Picture a tyrosine on the surface of a protein, its ring offering a flat greasy face and its hydroxyl offering a hydrogen bond. What should a binder place against it, and against its neighbors? The target is hypoxanthine-guanine phosphoribosyltransferase from Gammaproteobacteria, an enzyme that recycles purine bases. Nothing here was measured in a laboratory: the structures and the binding effects alike are computed predictions.

Target sequence: MSNFESLAVEAQNILDSADLLYNHQQIDAALDEVADQLTAALGEQTPVLMCVMNGGLMTFSTLVSKLHFPLQMDYIHATRYRDSTEGKEVKWLAEPRYDLKGRHVVIVDDILDEGVTLEAIIQYCKEAGAESVSTVMLVHKQHDRCITGVKADYVGLNVPDRYVFGFGMDYKGFLRNIPAIYAVSD

Starting binder, 63 residues: VEFDDDDDDREELYRQARAIMEAADAIEDSAGDPEKFEALKKELDRMFERFLRSLYAYRRRNQ

Folding the sequences together gives this model.
Amino acid sequence: MSNFESLAVEAQNILDSADLLYNHQQIDAALDEVADQLTAALGEQTPVLMCVMNGGLMTFSTLVSKLHFPLQMDYIHATRYRDSTEGKEVKWLAEPRYDLKGRHVVIVDDILDEGVTLEAIIQYCKEAGAESVSTVMLVHKQHDRCITGVKADYVGLNVPDRYVFGFGMDYKGFLRNIPAIYAVSD
Amino acid sequence: VEFDDDDDDREELYRQARAIMEAADAIEDSAGDPEKFEALKKELDRMFERFLRSLYAYRRRNQ
């Protein structure tokens, strides 16, 4: 069995035994509330909504479908260097296509855990001249290991300090497509 | 590309989103090949723009 096939079997086993935390309806309702908050705060600012690849895409698409004011859509793709276990070094695979100078930017991602990549993206946008940078996270993991005090401005759902997957969040490259949020079984 | 109306439209959007996420994963794995990296980036950009058009059409039909 190849390493890929072995991991795929493992992923299926993990899904079969995982604990459901939030179903699709609960996620949708949480994002309704976030959309209302964004509309109230930014509905007259013509913001740029920035999808953070990979994990942010499902949250981004659901959220944008609920926003009925003018906005622009872009994406960013950043990942950590493999050799940077505690550092803040980030590899930029794709930078924004819009000029961010003077813009109100909304970063949309799946999970706030340690906050390393999120902090780098926020700083990138500020250094690019953004007028404001707001952050939307589908989930906030409840623990005290977040570096630098990075906070999400808008949070859809809270999850316990467990390994979570689904709705963009992966298990070893798998299960991002599941339209729910699960925790790996204890 | 044909859309089925109603509830199947949401499932199609998820399928497109999955394809984009897989392409983004492939970009992360192409670090050692600049030509492959650039080709994959261009493909991801095209897929993302198509997805945004599909999402906009979905919003109109289901609003």
């Amino acid at each position: 069995m190849s390493n890929f096939e072995s991991l795929a079997v493992e992923a299926q086993n993990i899904l079969d035994s995982a604990d459901l935390l939030y179903n699709h309806q609960q996620i949708d309702a949480a994002l309704d509330e976030v959309a209302d908050q964004l509309t109230a705060a930014l509905g007259e600012q013509t913001p740029v909504l920035m999808c953070v690849m990979n994990g942010g895409l499902m949250t981004f698409s659901t959220l944008v479908s609920k926003l009925h004011f003018p906005l622009q859509m872009d994406y960013i793709h950043a990942t950590r260097y493999r050799d940077s276990t505690e550092g803040k070094e980030v590899k930029w695979l794709a930078e924004p296509r819009y000029d961010l100078k003077g813009r109100h930017v909304v970063i949309v991602d799946d999970i706030l855990d340690e906050g390393v990549t999120l902090e780098a993206i926020i700083q990138y946008c500020k250094e690019a001249g953004a007028e404001s940078v707001s952050t939307v996270m589908l989930v906030h993991k409840q623990h005290d290991r977040c570096i630098t005090g990075v906070k999400a401005d808008y949070v859809g759902l809270n999850v316990p300090d467990r390994y979570v997957f689904g709705f963009g969040m992966d298990y070893k490259g798998f299960l991002r497509n599941i339209p729910a949020i699960y925790a790996v079984s204890d | 590309v044909e859309f089925d109306d109603d509830d199947d439209d949401r499932e199609e959007l998820y399928r497109q989103a999955r394809a984009i996420m897989e392409a983004a994963d492939a970009i992360e794995d192409s670090a050692g090949d600049p030509e492959k990296f650039e080709a994959l980036k261009k493909e991801l950009d095209r897929m993302f723009e198509r997805f945004l058009r599909s999402l906009y059409a979905y919003r109109r039909r289901n609003q």

That tyrosine is the target's Y75, on a strand beside M73 and H77. Near it, a target helix presents L57, M58, F60 and S61, while R82, R97 and R176 add positive charge. The binder meets this mixed surface with two helices. Each mutant below is compared with the running best, which at first is the starting design.

### Positions 48 and 52

Two mutations on the binder's helix 2 come together: F to D at position 48 and L to M at position 52. F48 lies against the target's C51, M53, F60, D74 and Y75; L52 touches M73. If both were adopted, would they be worth keeping for binding?

Result: No, predicted binding declines with them, and the running best stays. The mutant yields no reliable model of its contacts. A likely factor is the charged aspartate replacing an aromatic ring on a largely greasy surface, though the pair isn't separated.

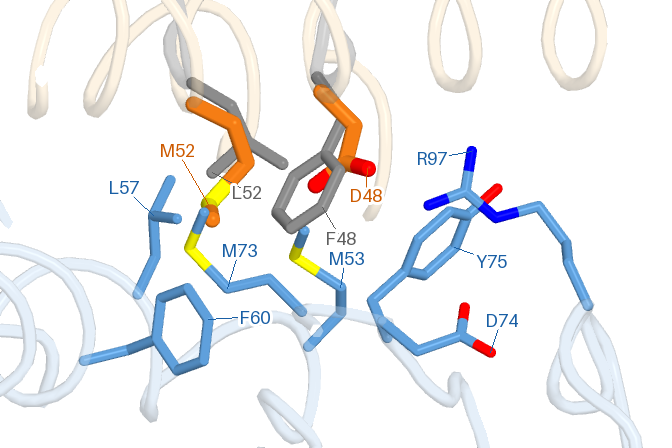
F to D at position 48 and L to M at position 52, laid onto the earlier pose, with old side chains gray, new ones orange and target residues M53, L57, F60, M73, D74, Y75 and R97 blue. Throughout, dashed lines are the polar contacts of just the one model drawn; some don't hold up in repeat predictions, and the text doesn't count them.

### Positions 17 and 23

On helix 1, A becomes I at position 17 and A becomes Q at position 23. A17 touches the target's L57; A23 has no steady contact. Does this pair raise binding?

Result: It does, by a large predicted margin, and the mutant becomes the running best. I17 still meets L57, and Q23 still has no steady partner. Nearby, M21 now touches N54 and bonds to it through its own backbone, and R59 reaches H68, while F51 loses L57. The larger greasy side chain at 17 may help, but the two mutations were not tested apart.

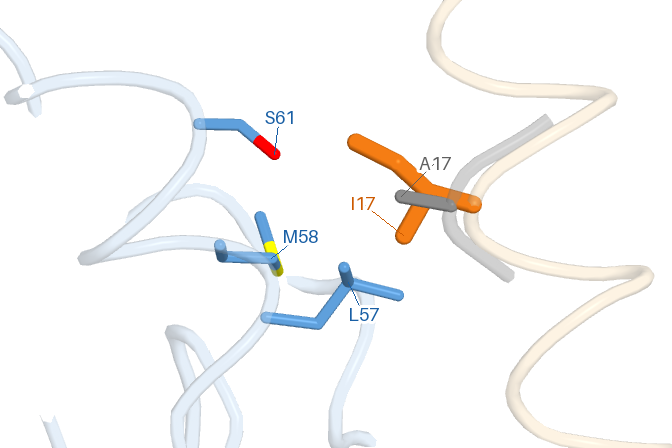
A to I at position 17, with target residues L57, M58 and S61.

### Positions 48, 51 and 52

Three mutations on helix 2: F to M at position 48, F to T at position 51, and L to V at position 52. F48 lies against M53, F60, D74 and Y75, F51 against S61, and L52 against M73. If they were made, would binding to the target suffer?

Result: Yes, predicted binding would suffer badly, so the running best stays. Again the model gives no trustworthy contacts. All three replacements remove bulk or aromaticity, which plausibly costs contact area, but no single one can be blamed.

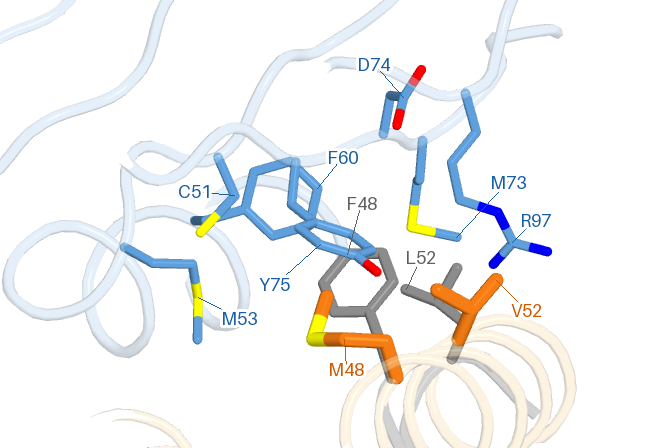
F to M at position 48 and L to V at position 52, with target residues C51, M53, F60, M73, D74, Y75 and R97.

### Position 45

Now a single mutation, D to A at position 45 on helix 2. D45 forms a hydrogen bond with the target's Y75. How would binding shift if the binder took it on?

Result: It would probably weaken, and by a large amount; the running best stays. A45 keeps a hydrogen bond to Y75, but only through its backbone, and R59 loses H68. The likely cost is the missing acidic side chain, since alanine offers neither charge nor polarity there.

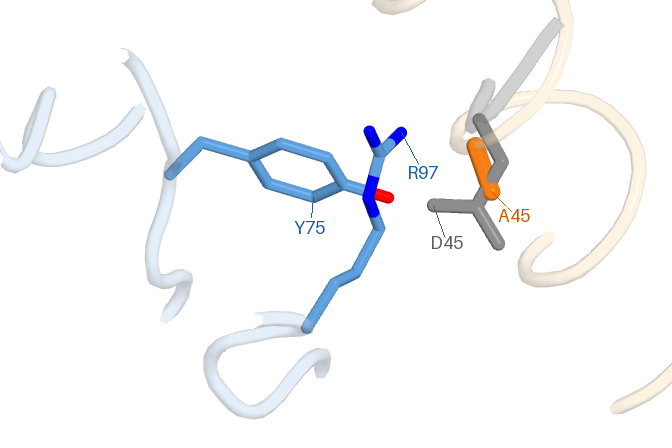
D to A at position 45, with target residues Y75 and R97.

### Positions 20 and 51

One mutation on each helix: I to Q at position 20 and F to Q at position 51. I20 touches M53 and L57; F51 touches S61. Does this mutant bind the target more tightly than the running best?

Result: No; binding is predicted to be far weaker, and the running best stays. Q20 keeps L57 but loses M53, while Q51 gains a hydrogen bond to S61. F48 also loses M53, though L44 picks it up. Polar side chains probably suit this greasy patch poorly, even with a new hydrogen bond, but the two effects can't be divided.

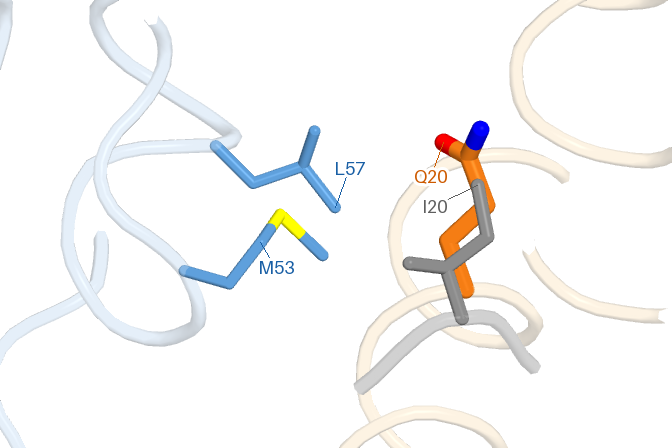
I to Q at position 20, with target residues M53 and L57.

### Position 18

On helix 1, R becomes L at position 18. R18 only grazes the target's N177. Would this mutation be worth keeping?

Result: Yes, predicted binding improves with it, and the mutant becomes the running best. L18 settles more firmly against N177, and F51 now reaches L57 and F60. An uncharged, greasy side chain seems to fit this spot better than a long charged one.

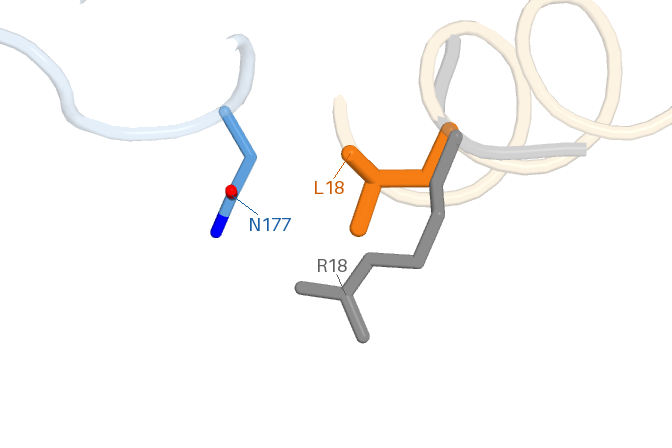
R to L at position 18, with target residue N177.

### Position 14

Near the start of helix 1, Y becomes V at position 14. The side chain of Y14 hydrogen-bonds to the backbone of N177. Does the mutation raise binding?

Result: It doesn't; it is predicted to lower it, and the running best stays. V14 has no steady contact. I17 gains M58, but M21 loses M58 and F51 loses L57. Valine has no hydroxyl, so the lost hydrogen bond is the likely reason.

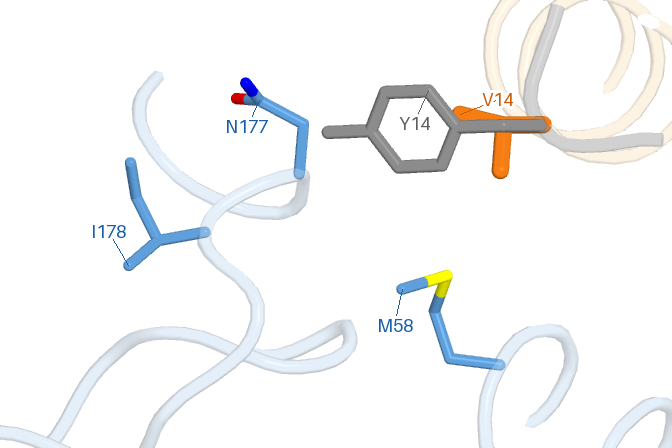
Y to V at position 14, with target residues M58, N177 and I178.

### Positions 21, 27 and 41

Three mutations arrive at once: M to L at position 21, I to T at position 27, and K to M at position 41. M21 touches N54, L57, M58 and R176, and its backbone bonds to N54. I27 touches H77 and L93. K41 touches A94 and hydrogen-bonds to the backbone of L93. Would binding suffer?

Result: Yes, severely, by prediction; the running best stays. No dependable set of new contacts emerges, so the contacts cannot say which mutation matters most.

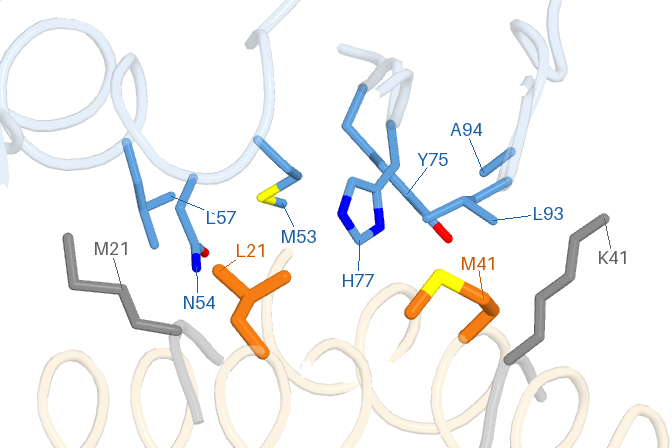
M to L at position 21 and K to M at position 41, laid onto the earlier pose, with target residues M53, N54, L57, Y75, H77, L93 and A94.

### Positions 21 and 28

On helix 1, M becomes A at position 21 and E becomes F at position 28. M21 has the contacts just described; E28 hydrogen-bonds to H77 and also touches L93. How would binding shift?

Result: It would likely weaken, with a large predicted drop, and the running best stays. The model is too uncertain to show where the new side chains go, so the cause stays open.

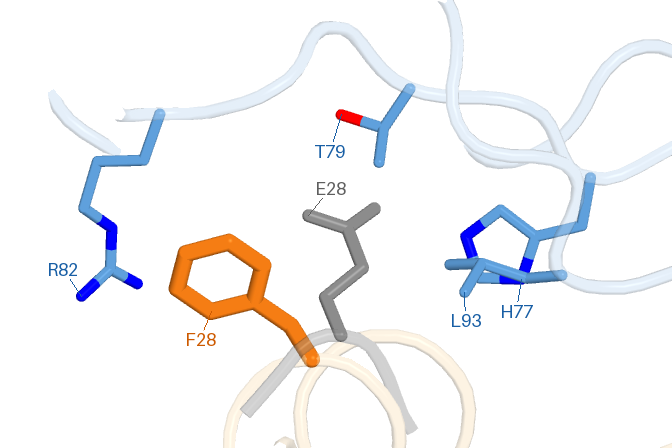
E to F at position 28, laid onto the earlier pose, with target residues H77, T79, R82 and L93.

### Position 44

On helix 2, L becomes V at position 44. L44 rests against the target's Y75. Does the mutant bind more tightly than the running best?

Result: No; binding is predicted to be weaker, and the running best stays. V44 still meets Y75, and R59 gains a hydrogen bond to the backbone of F69, but K41 loses its bond to L93 and F51 loses L57. Valine's smaller side chain may fill the space less well.

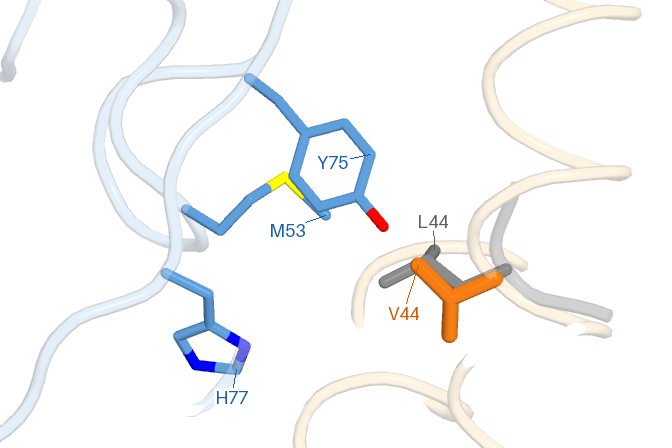
L to V at position 44, with target residues M53, Y75 and H77.

### Position 55

Further along helix 2, L becomes S at position 55. L55 touches S61 and V64. Would this be worth keeping?

Result: No, predicted binding declines sharply, and the running best stays. S55 hydrogen-bonds to S61, but the whole pose shifts: L18 and Y14 lose N177, and I20 loses M53. Serine is smaller and more polar, so it probably can't replace leucine's greasy contact.

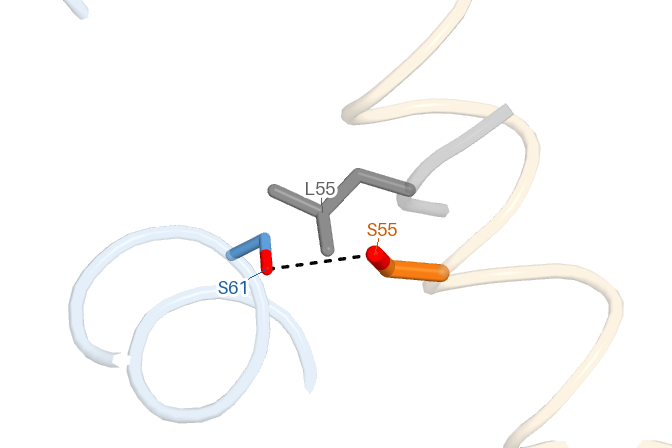
L to S at position 55, with the old binder laid onto the new pose and target residue S61.

### Position 18 again

L becomes F at position 18, where L18 now touches N177. Does the mutation raise binding?

Result: It doesn't; predicted binding is about flat, and the running best stays. F18 touches both M58 and N177, while Y14 loses its bond to N177 and F51 loses L57. Both side chains are greasy, which may be why the spot tolerates either.

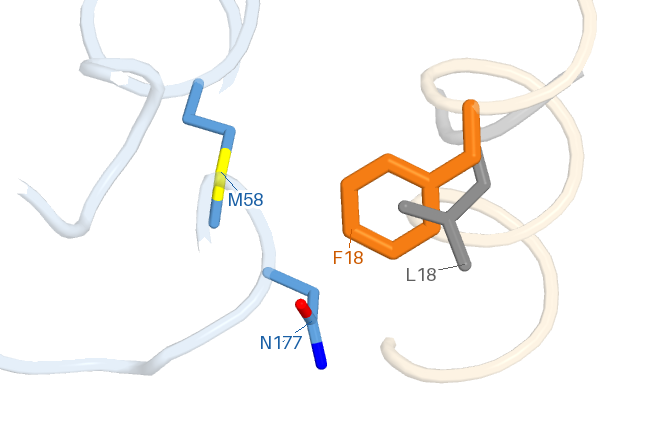
L to F at position 18, with target residues M58 and N177.

### Positions 41, 49 and 56

Three mutations on helix 2: K to R at position 41, E to D at position 49, and Y to N at position 56. K41 bonds to the backbone of L93 and touches A94, E49 forms a salt bridge with R97, and Y56 touches M73. Would binding suffer?

Result: No, binding is predicted to improve, and this mutant becomes the running best. D49 keeps the salt bridge, as its retained negative charge allows. R41 and N56 make only marginal contacts, while R59 gains hydrogen bonds to the backbones of V64 and F69. The contacts don't show which mutation helps.

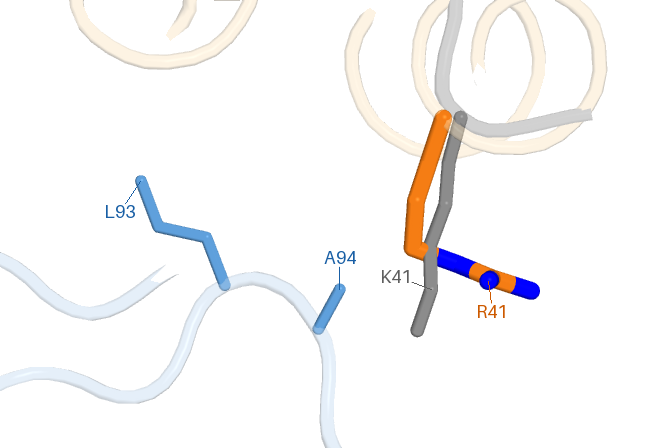
K to R at position 41, with target residues L93 and A94.

### Positions 21 and 28 again

M to A at position 21 and E to F at position 28 return on the new background. M21 touches N54, L57, M58 and R176; E28 hydrogen-bonds to H77. How would binding shift?

Result: It would likely weaken, by prediction, and the running best stays. A21 keeps N54, including the backbone bond, but loses the other three. F28 meets T79 and L93 instead of H77, I27 loses H77 and L93, and D29 loses its salt bridge with R82. Alanine's small size probably contributes, though the pair remains unseparated.

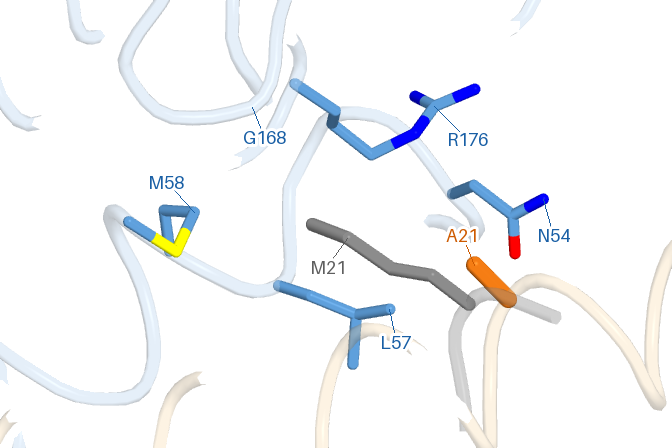
M to A at position 21, with target residues N54, L57, M58, G168 and R176.

### Positions 21, 22 and 28

The same two mutations now come with E to G at position 22, a residue without steady target contact. M21 and E28 start from the contacts just given. Does this mutant bind more tightly than the running best?

Result: No; binding is predicted to be weaker, and the running best stays. A21 and F28 make the same contacts as in the previous mutant, and G22 makes none that lasts. Lost bulk at 21 is again a plausible factor; any share due to glycine can't be isolated.

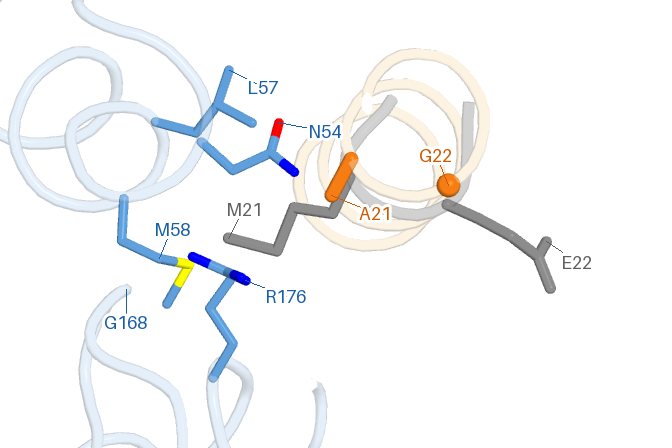
M to A at position 21 and E to G at position 22, with target residues N54, L57, M58, G168 and R176.

### Positions 21 and 24

On helix 1, M becomes Q at position 21 and A becomes Q at position 24. M21 again touches N54, L57, M58 and R176; A24 merely brushes N54 and H77. Would the pair be worth keeping?

Result: No, predicted binding declines greatly, and the running best stays. Q21 holds only N54. Q24 gains contacts with M53, N54 and H77, plus a hydrogen bond to H77, yet L18 loses N177 and D29 loses R82. Polar glutamine is probably a poor substitute for methionine beside L57 and M58, but the pair is untested apart.

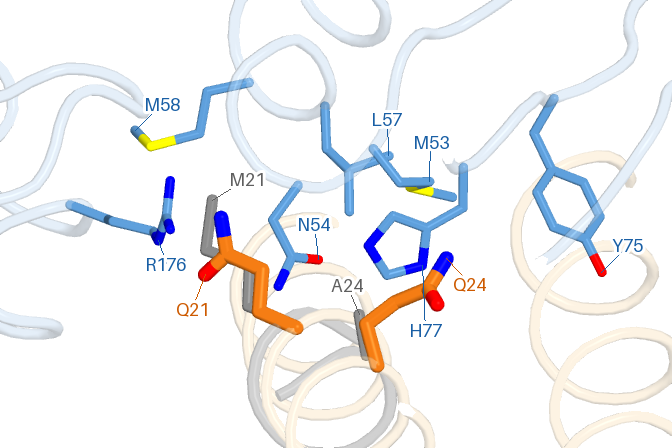
M to Q at position 21 and A to Q at position 24, with target residues M53, N54, L57, M58, Y75, H77 and R176.

### Position 25

On helix 1, D becomes E at position 25. D25 hydrogen-bonds to the target's N54. Does the mutation raise binding?

Result: It doesn't; predicted binding is about the same, and the running best stays. E25 trades the N54 bond for a salt bridge with R176. Both side chains are acidic, so one polar contact may simply offset the other.

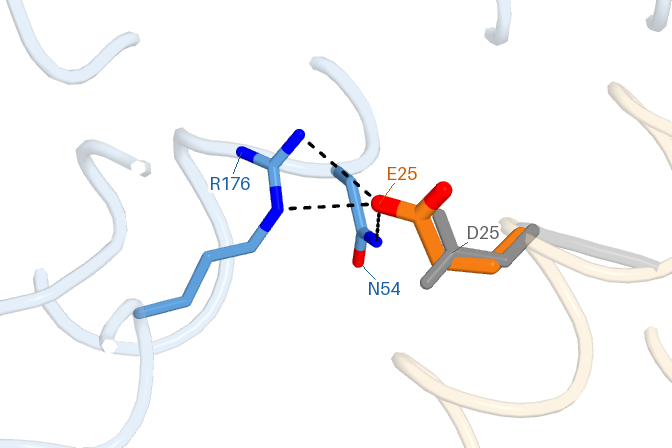
D to E at position 25, with target residues N54 and R176.

### What this target wants

The overall best is the mutant from positions 41, 49 and 56, which also carries I17, Q23 and L18. It is predicted to bind far better than the starting design.

Final binder: VEFDDDDDDREELYRQILAIMEQADAIEDSAGDPEKFEALRKELDRMFDRFLRSLNAYRRRNQ

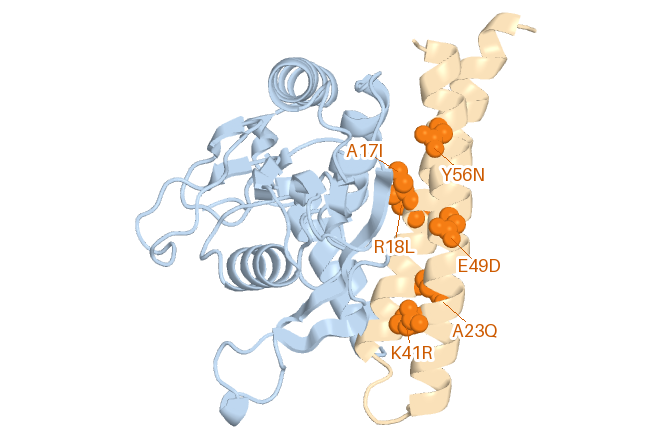
The whole final complex, with the target pale blue, the binder pale orange, and side chains that differ from the start shown as orange spheres.

The predictions favor a greasy core on both binder helices. On helix 2, L44 against Y75 and L55 against V64 each lose out when replaced alone, by valine and serine respectively. F48, F51 and L52 also appear to belong to this core, but their replacements were always combined. On helix 1, position 18 favors leucine or phenylalanine over arginine, I17 arrived in a successful pair, and I20 and M21 look worth keeping, with the same caution about combined mutations.

Around that core, polar groups need particular partners. The predictions favor tyrosine at 14 for its bond to N177, and an acid at 45 beside Y75. Position 25 accepts either acid, and 49 keeps its salt bridge with R97 as glutamate or aspartate. What should be avoided? Chiefly, trimming the greasy side chains or making them polar: a new hydrogen bond, as at 51 or 55, did not rescue the predicted binding.